Target, region 4 of sigma-70 from Actinomycetes: MLSGMTALEDLQKLAERVREASQALETLRQQRDALIRDVRRSTDHTVPEIAEAAGVSQATVKTVVRGVR

Starting antibody Fv (H: heavy, L: light, each numbered sequentially): VH: QITLKESGPTLVKPTQTLTLTCTFSGFSLGANYPPISWIRQPPGKALEWLASITGADEKRYNPSLKSRLTVTKDTSKNQVVLTMTNMDPVDTATYYCARPVEGNLDYWGQGTLVTVSS VL: DIQMTQSPSSLSTSVGDRVTITCRASQDVSDDLAWYQQKPGKAPKLLIYDATSLQSGVASRFSGSGSGTDFTFTISSLQPEDVATYFCQQIYNTNPTFGQGTKLEIK

Here is the predicted structure of the unmutated complex.
Amino acid sequence: MLSGMTALEDLQKLAERVREASQALETLRQQRDALIRDVRRSTDHTVPEIAEAAGVSQATVKTVVRGVR
Amino acid sequence: QITLKESGPTLVKPTQTLTLTCTFSGFSLGANYPPISWIRQPPGKALEWLASITGADEKRYNPSLKSRLTVTKDTSKNQVVLTMTNMDPVDTATYYCARPVEGNLDYWGQGTLVTVSS
Amino acid sequence: DIQMTQSPSSLSTSVGDRVTITCRASQDVSDDLAWYQQKPGKAPKLLIYDATSLQSGVASRFSGSGSGTDFTFTISSLQPEDVATYFCQQIYNTNPTFGQGTKLEIK
Repeated sequence: MLSGMTALEDLQKLAERVREASQALETLRQQRDALIRDVRRSTDHTVPEIAEAAGVSQATVKTVVRGVR
Repeated sequence: QITLKESGPTLVKPTQTLTLTCTFSGFSLGANYPPISWIRQPPGKALEWLASITGADEKRYNPSLKSRLTVTKDTSKNQVVLTMTNMDPVDTATYYCARPVEGNLDYWGQGTLVTVSS
Repeated sequence: DIQMTQSPSSLSTSVGDRVTITCRASQDVSDDLAWYQQKPGKAPKLLIYDATSLQSGVASRFSGSGSGTDFTFTISSLQPEDVATYFCQQIYNTNPTFGQGTKLEIK
């Protein structure tokens, strides 16, 4: 029982760290997508150039730009 | 209302430097860094992209003409300036400035015909 | 450089006819292709962007299709005011190139 209680507490702590990391990742993805749109609209950078810089596919760049167009 | 207008000489002699000014209104180069592009069209021929500049002073040039082209801006005057050196009769064309939106040329000036002749 | 080849170079047809113009890219340009209309003495006007999307304020008789290297521009029913030269342009790379144009006339 003590081992089971300690292991459950460890699991709960790890699960909270996963939720926090997931939220931080989502925030960064939103920031990346906003910057993709800004670069596309305010510069002459092409879809291939933006995809390379952002580390995403060209299809993802097109989806991001069209999704807020 | 977005407008663009080209101004400069209409007649240039071979070897001279052409300087054209694009004056625009209805937007600024500072806020969103929108590009301004230069395009030319020889009489009866295809359009040719020349150069672009953004409000952040990022510049691009047609690689076949890069050694002859310079683009600059004066944000306070809403102007972009194209300079093309060593003009030749084959450079006779209508020169346009345009504002692209996501690469597409949505807004064009009326164009100015530049004739290169002795 | 990406070369854009239009076909035909010129076309003469009647009011009400369906018009088809093609554009071929020398390499894959995805759907990063635009179509322009140019009337004599005027600057070009954007009609179609992203290969298939109709620009705001453009009549619904104009349409575009295709992706990659082969693109088609269509006028479903030619009107007298559609007499013009039509151009494609790729914006896929950092040297955006135009097709040589198709001159459209009424018989």

Every structure and every effect on binding described here is computed, not measured.

## Variant 1: H:Ser52Arg

H:Ser52, in CDR-H2, forms a hydrogen bond with target Asp44. What does a positively charged arginine do in its place?

Result: Predicted binding is essentially unchanged, and the starting design remains the parent. The arginine lies against Asp44 and forms a salt bridge, but the cost of immobilizing and desolvating a long side chain may offset the gain.

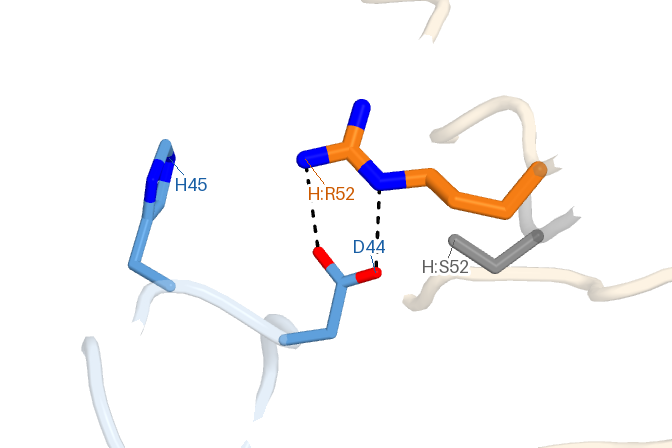
H:Ser52Arg, with the old side chain in gray, the new one in orange, and target Asp44 and His45 in blue. The close-ups each come from a single predicted structure, whose polar contacts are dashed; a bond that most other predictions lack is treated as absent in the text.

## Variant 2: H:Pro100Val

H:Pro100, in CDR-H3, only grazes target Asp44. How does valine compare?

Result: The substitution is expected to enhance affinity, and this variant becomes the parent. Valine makes only marginal contact with target Arg41 and Asp44, so the contacts do not explain the gain. Removing the proline ring may let the loop settle more comfortably.

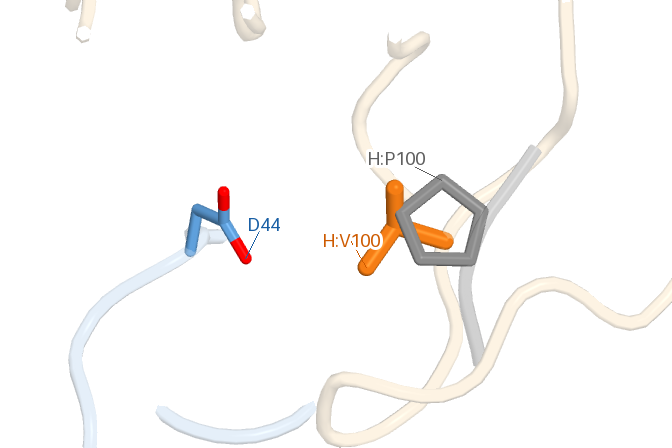
H:Pro100Val beside target Asp44.

## Variant 3: H:Glu102Asp

H:Glu102, in CDR-H3, makes a backbone hydrogen bond to target Arg40 and rests against Arg40 and Val65. What if the same charge sits on a shorter side chain?

Result: Computed binding goes down, so glutamate stays. Aspartate keeps both interactions with Arg40 but loses Val65, which suggests that reach matters here.

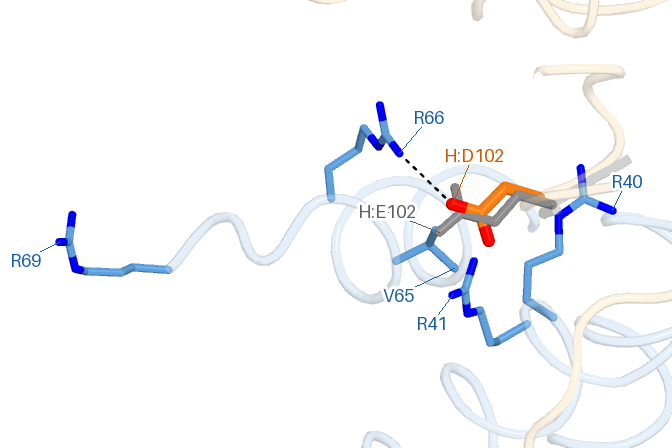
H:Glu102Asp with target Arg40, Arg41, Val65, Arg66 and Arg69.

## Variant 4: H:Pro34Trp

H:Pro34, in CDR-H1, has little contact with target Arg41. What is the effect of a large aromatic ring here?

Result: The variant scores below the parent and is dropped. Tryptophan does lie against Arg41, but its bulk, or the loss of proline's rigidity, may disturb the loop more than that contact repays.

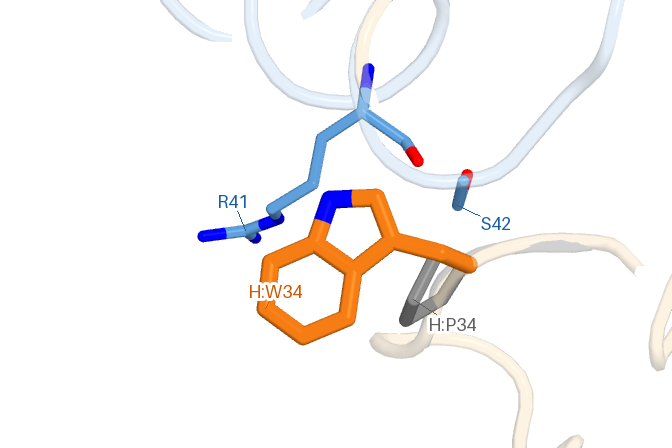
H:Pro34Trp near target Arg41 and Ser42.

## Variant 5: H:Arg60Ile

H:Arg60, in CDR-H2, forms a hydrogen bond with target His45 and a salt bridge with Glu49. How does hydrophobic isoleucine fare?

Result: Predicted binding is greatly reduced, and arginine is retained. The variant cannot be placed reliably on the target, so its contacts are unknown. Isoleucine can supply neither polar interaction, which is the likely cause.

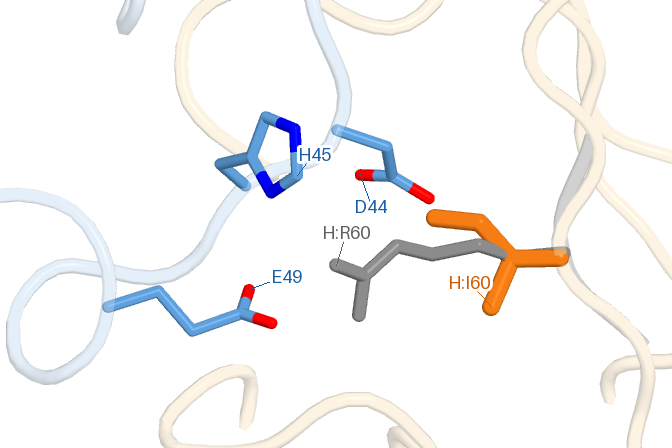
H:Arg60Ile overlaid on the parent's pose, with target Asp44, His45 and Glu49.

## Variant 6: L:Asp50Gly

L:Asp50, in CDR-L2, sits against target Arg66 and forms a salt bridge with it. What happens without this side chain?

Result: The substitution is computed to be unfavorable and is not kept. Glycine scarcely reaches Arg66, and the missing charge pair probably accounts for the decline.

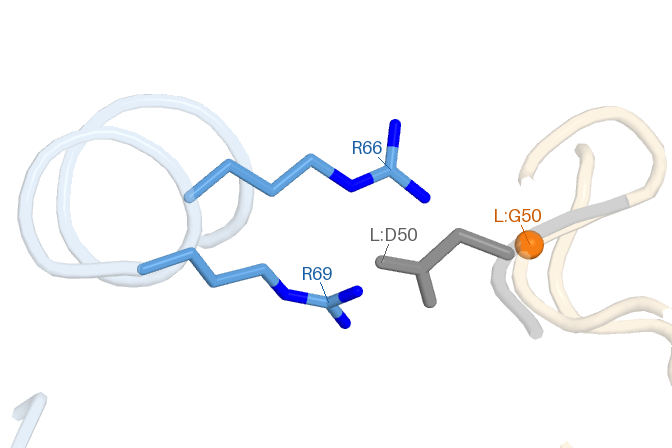
L:Asp50Gly with target Arg66 and Arg69.

## Variant 7: H:Asn32Gly

H:Asn32, in CDR-H1, lightly brushes target Arg41 and Ser42. How does flexible glycine compare?

Result: The variant scores about level with the parent, which keeps asparagine. Glycine makes a backbone hydrogen bond to Arg41, a benefit that a more mobile loop may cancel.

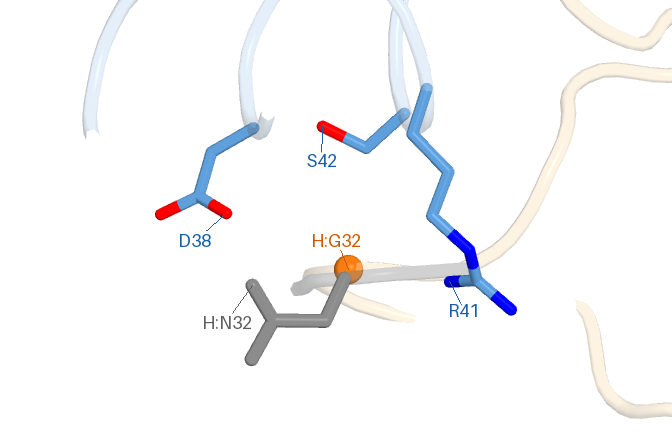
H:Asn32Gly near target Asp38, Arg41 and Ser42.

## Variant 8: H:Tyr33Asp

H:Tyr33, also in CDR-H1, makes glancing contact with target Arg41 and Ser42. What follows from exchanging its ring for a small acidic group?

Result: Computed binding goes up, and H:Tyr33Asp joins H:Pro100Val in the parent. Contact with both target residues remains faint and offers no direct explanation. Longer-range attraction to the positive Arg41 is one possibility.

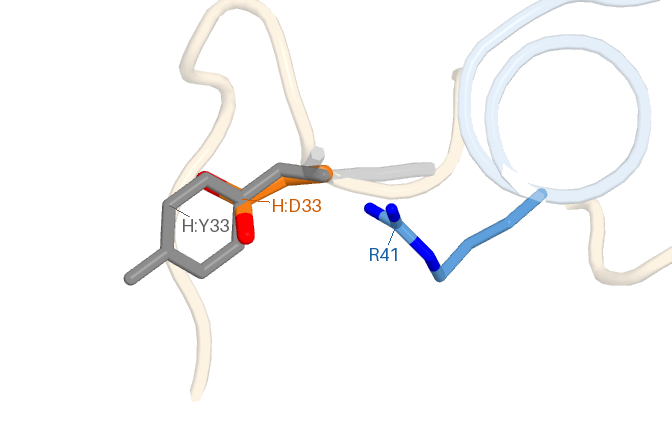
H:Tyr33Asp beside target Arg41.

## Variant 9: H:Asn32Gly

With aspartate next door, H:Asn32 now makes a backbone hydrogen bond to target Arg41. What does glycine do in this setting?

Result: Predicted binding is about the same, and the parent stands. The hydrogen bond gives way to slight contact with target Arg41 and Ser42, suggesting that this bond contributes little overall.

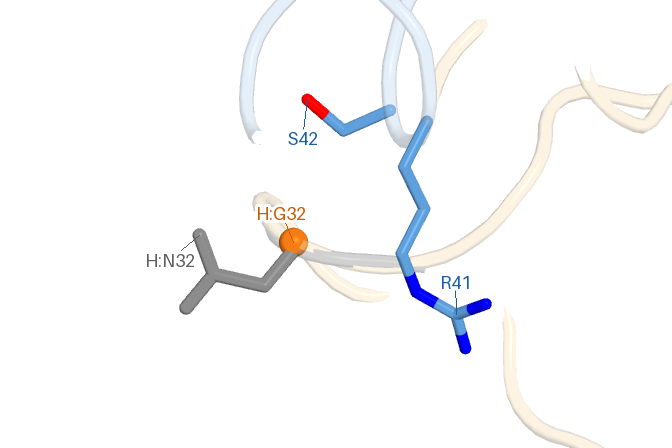
H:Asn32Gly with target Arg41 and Ser42.

## Variant 10: H:Thr54Asp

H:Thr54, in CDR-H2, nestles against target Thr43. How does a charged residue of similar size fare?

Result: The variant scores far below the parent and is discarded. No trustworthy model of its complex emerges. Plausibly, aspartate loses threonine's methyl contact and brings a charge into a spot that suits a neutral group.

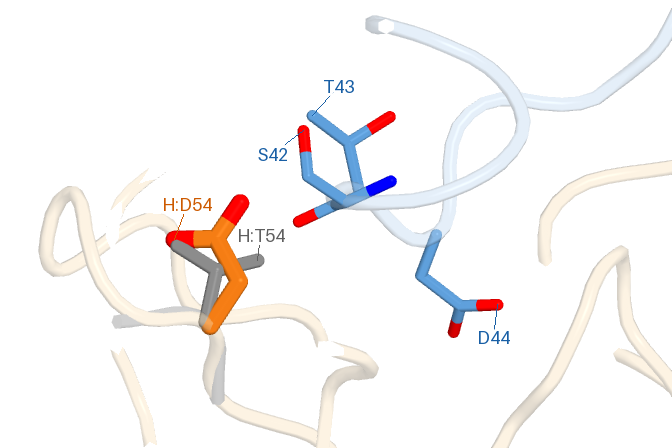
H:Thr54Asp superimposed on the parent's pose, with target Ser42, Thr43 and Asp44.

## Variant 11: H:Gly103Asn

H:Gly103, in CDR-H3, is only just in contact with target Arg40 and Asp44. What does adding an amide side chain do?

Result: The substitution is computed to be roughly neutral, so glycine stays. Asparagine forms hydrogen bonds to Arg40 and the backbone of Asp44. Elsewhere, new salt bridges link H:Arg60 to target Asp44 and L:Asp50 to target Lys62. However, H:Ser52 loses its packing against Asp44, L:Ser30 its hydrogen bond to Lys62, and L:Asp31 its salt bridge with target Arg66. The gains and losses appear to balance.

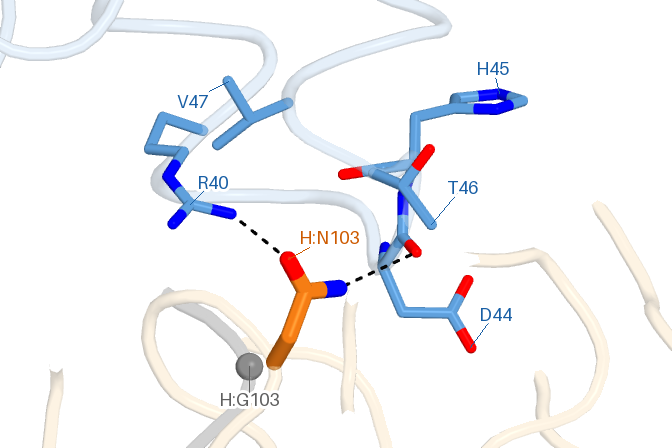
H:Gly103Asn with target Arg40, Asp44, His45, Thr46 and Val47.

## Variant 12: H:Pro35Thr

H:Pro35, in CDR-H1, fits against target Ser42 and Thr43, where a helix runs into a loop. What happens with threonine here?

Result: The substitution is expected to reduce affinity sharply, and proline is retained. The bound arrangement is too uncertain to interpret. The proline ring may both provide a close fit and hold the binder's loop in shape.

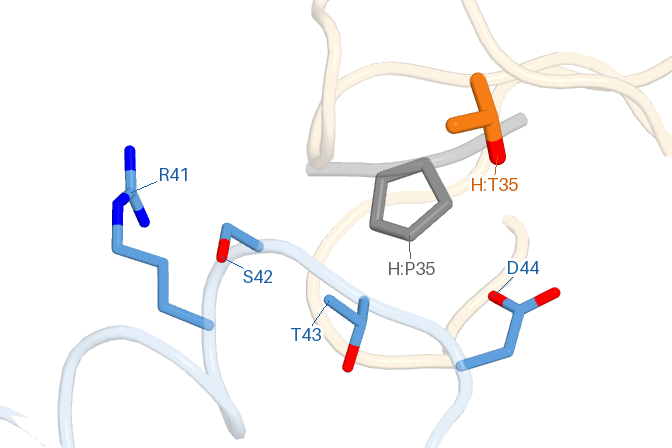
H:Pro35Thr placed on the parent's pose, with target Arg41, Ser42, Thr43 and Asp44.

## Variant 13: L:Asp32Tyr

L:Asp32, in CDR-L1, forms a salt bridge with target Lys62. How does the larger, uncharged tyrosine compare?

Result: Computed binding goes down steeply, so aspartate stays. Tyrosine lies against target Val47, Pro48 and Lys62 and forms a hydrogen bond with Gln58. Yet the salt bridge is gone, and L:Tyr92 loses its own hydrogen bond and packing with Gln58. The new ring seems to compete with a useful neighbor as well as removing a charge pair.

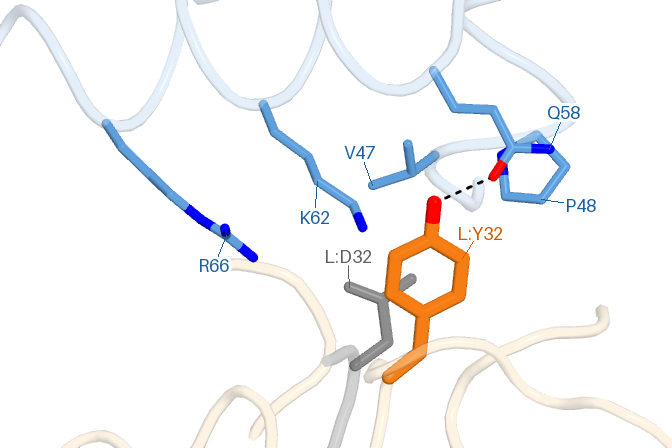
L:Asp32Tyr with target Val47, Pro48, Gln58, Lys62 and Arg66.

## Variant 14: L:Asn93Ser

L:Asn93, in CDR-L3, skims target Thr46. What is the effect of a smaller polar side chain?

Result: Predicted binding is improved, and L:Asn93Ser is carried into the parent. Serine has similarly slight contact with Thr46, leaving the gain unexplained. An indirect effect on the loop bearing L:Tyr92 is possible.

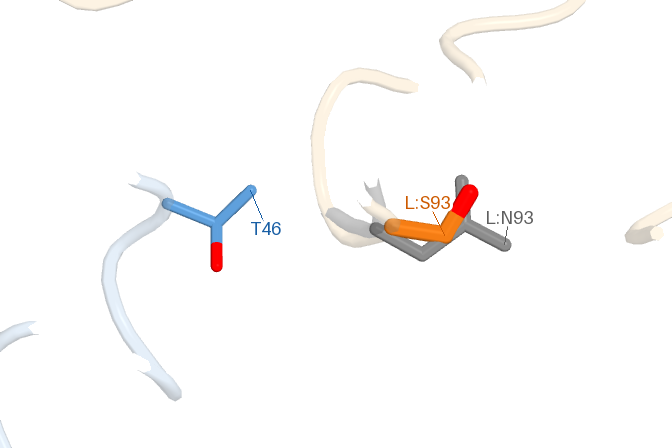
L:Asn93Ser beside target Thr46.

## Variant 15: H:Asn32Gly

In the updated parent, H:Asn32 still makes its backbone hydrogen bond to target Arg41. How does glycine fare now?

Result: Computed binding hardly moves, and the parent is kept. Glycine preserves the bond this time. Similar outcomes in all three backgrounds suggest that the asparagine side chain matters little.

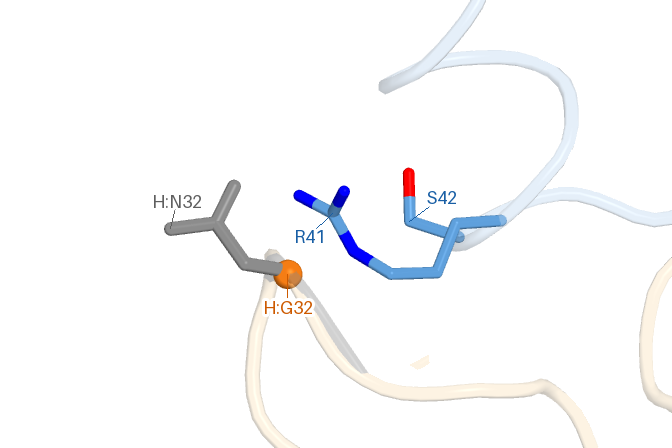
H:Asn32Gly alongside target Arg41 and Ser42.

## The final design and what the predictions favor

The best design combines H:Pro100Val, H:Tyr33Asp and L:Asn93Ser. It scores far above the start in predicted binding, and its interface is modelled with moderate confidence.

Final sequence: VH: QITLKESGPTLVKPTQTLTLTCTFSGFSLGANDPPISWIRQPPGKALEWLASITGADEKRYNPSLKSRLTVTKDTSKNQVVLTMTNMDPVDTATYYCARVVEGNLDYWGQGTLVTVSS VL: DIQMTQSPSSLSTSVGDRVTITCRASQDVSDDLAWYQQKPGKAPKLLIYDATSLQSGVASRFSGSGSGTDFTFTISSLQPEDVATYFCQQIYSTNPTFGQGTKLEIK

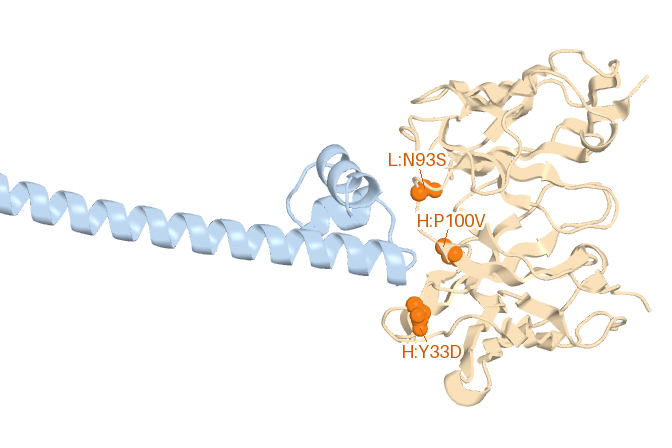
The final complex, with the target in pale blue, the binder in pale orange, and side chains that differ from the start as orange spheres.

Along the target's stretch from Ser42 to Glu49, the predictions favor compact, neutral residues at H:Pro35 and H:Thr54 against Thr43, and the long, positive H:Arg60 for His45 and Glu49. H:Ser52 suffices for Asp44. H:Glu58 and L:Thr94 also contact this stretch, although neither is varied here.

Opposite target Lys62 and Arg66, they favor acidic residues at L:Asp32 and L:Asp50, with L:Asp31 pairing with both charges. Nearby, the aromatic L:Tyr92 covers target Pro48 and Gln58. Beside target Arg40, H:Glu102 is preferred to the shorter aspartate.

The computed gains come from positions with little direct contact: H:Val100, H:Asp33 and L:Ser93. Extra contacts alone are a poor guide. The predictions argue against removing the established salt bridges, replacing H:Thr54 with an acid, putting a bulky ring in place of L:Asp32 or H:Pro34, and giving up the proline at H:Pro35.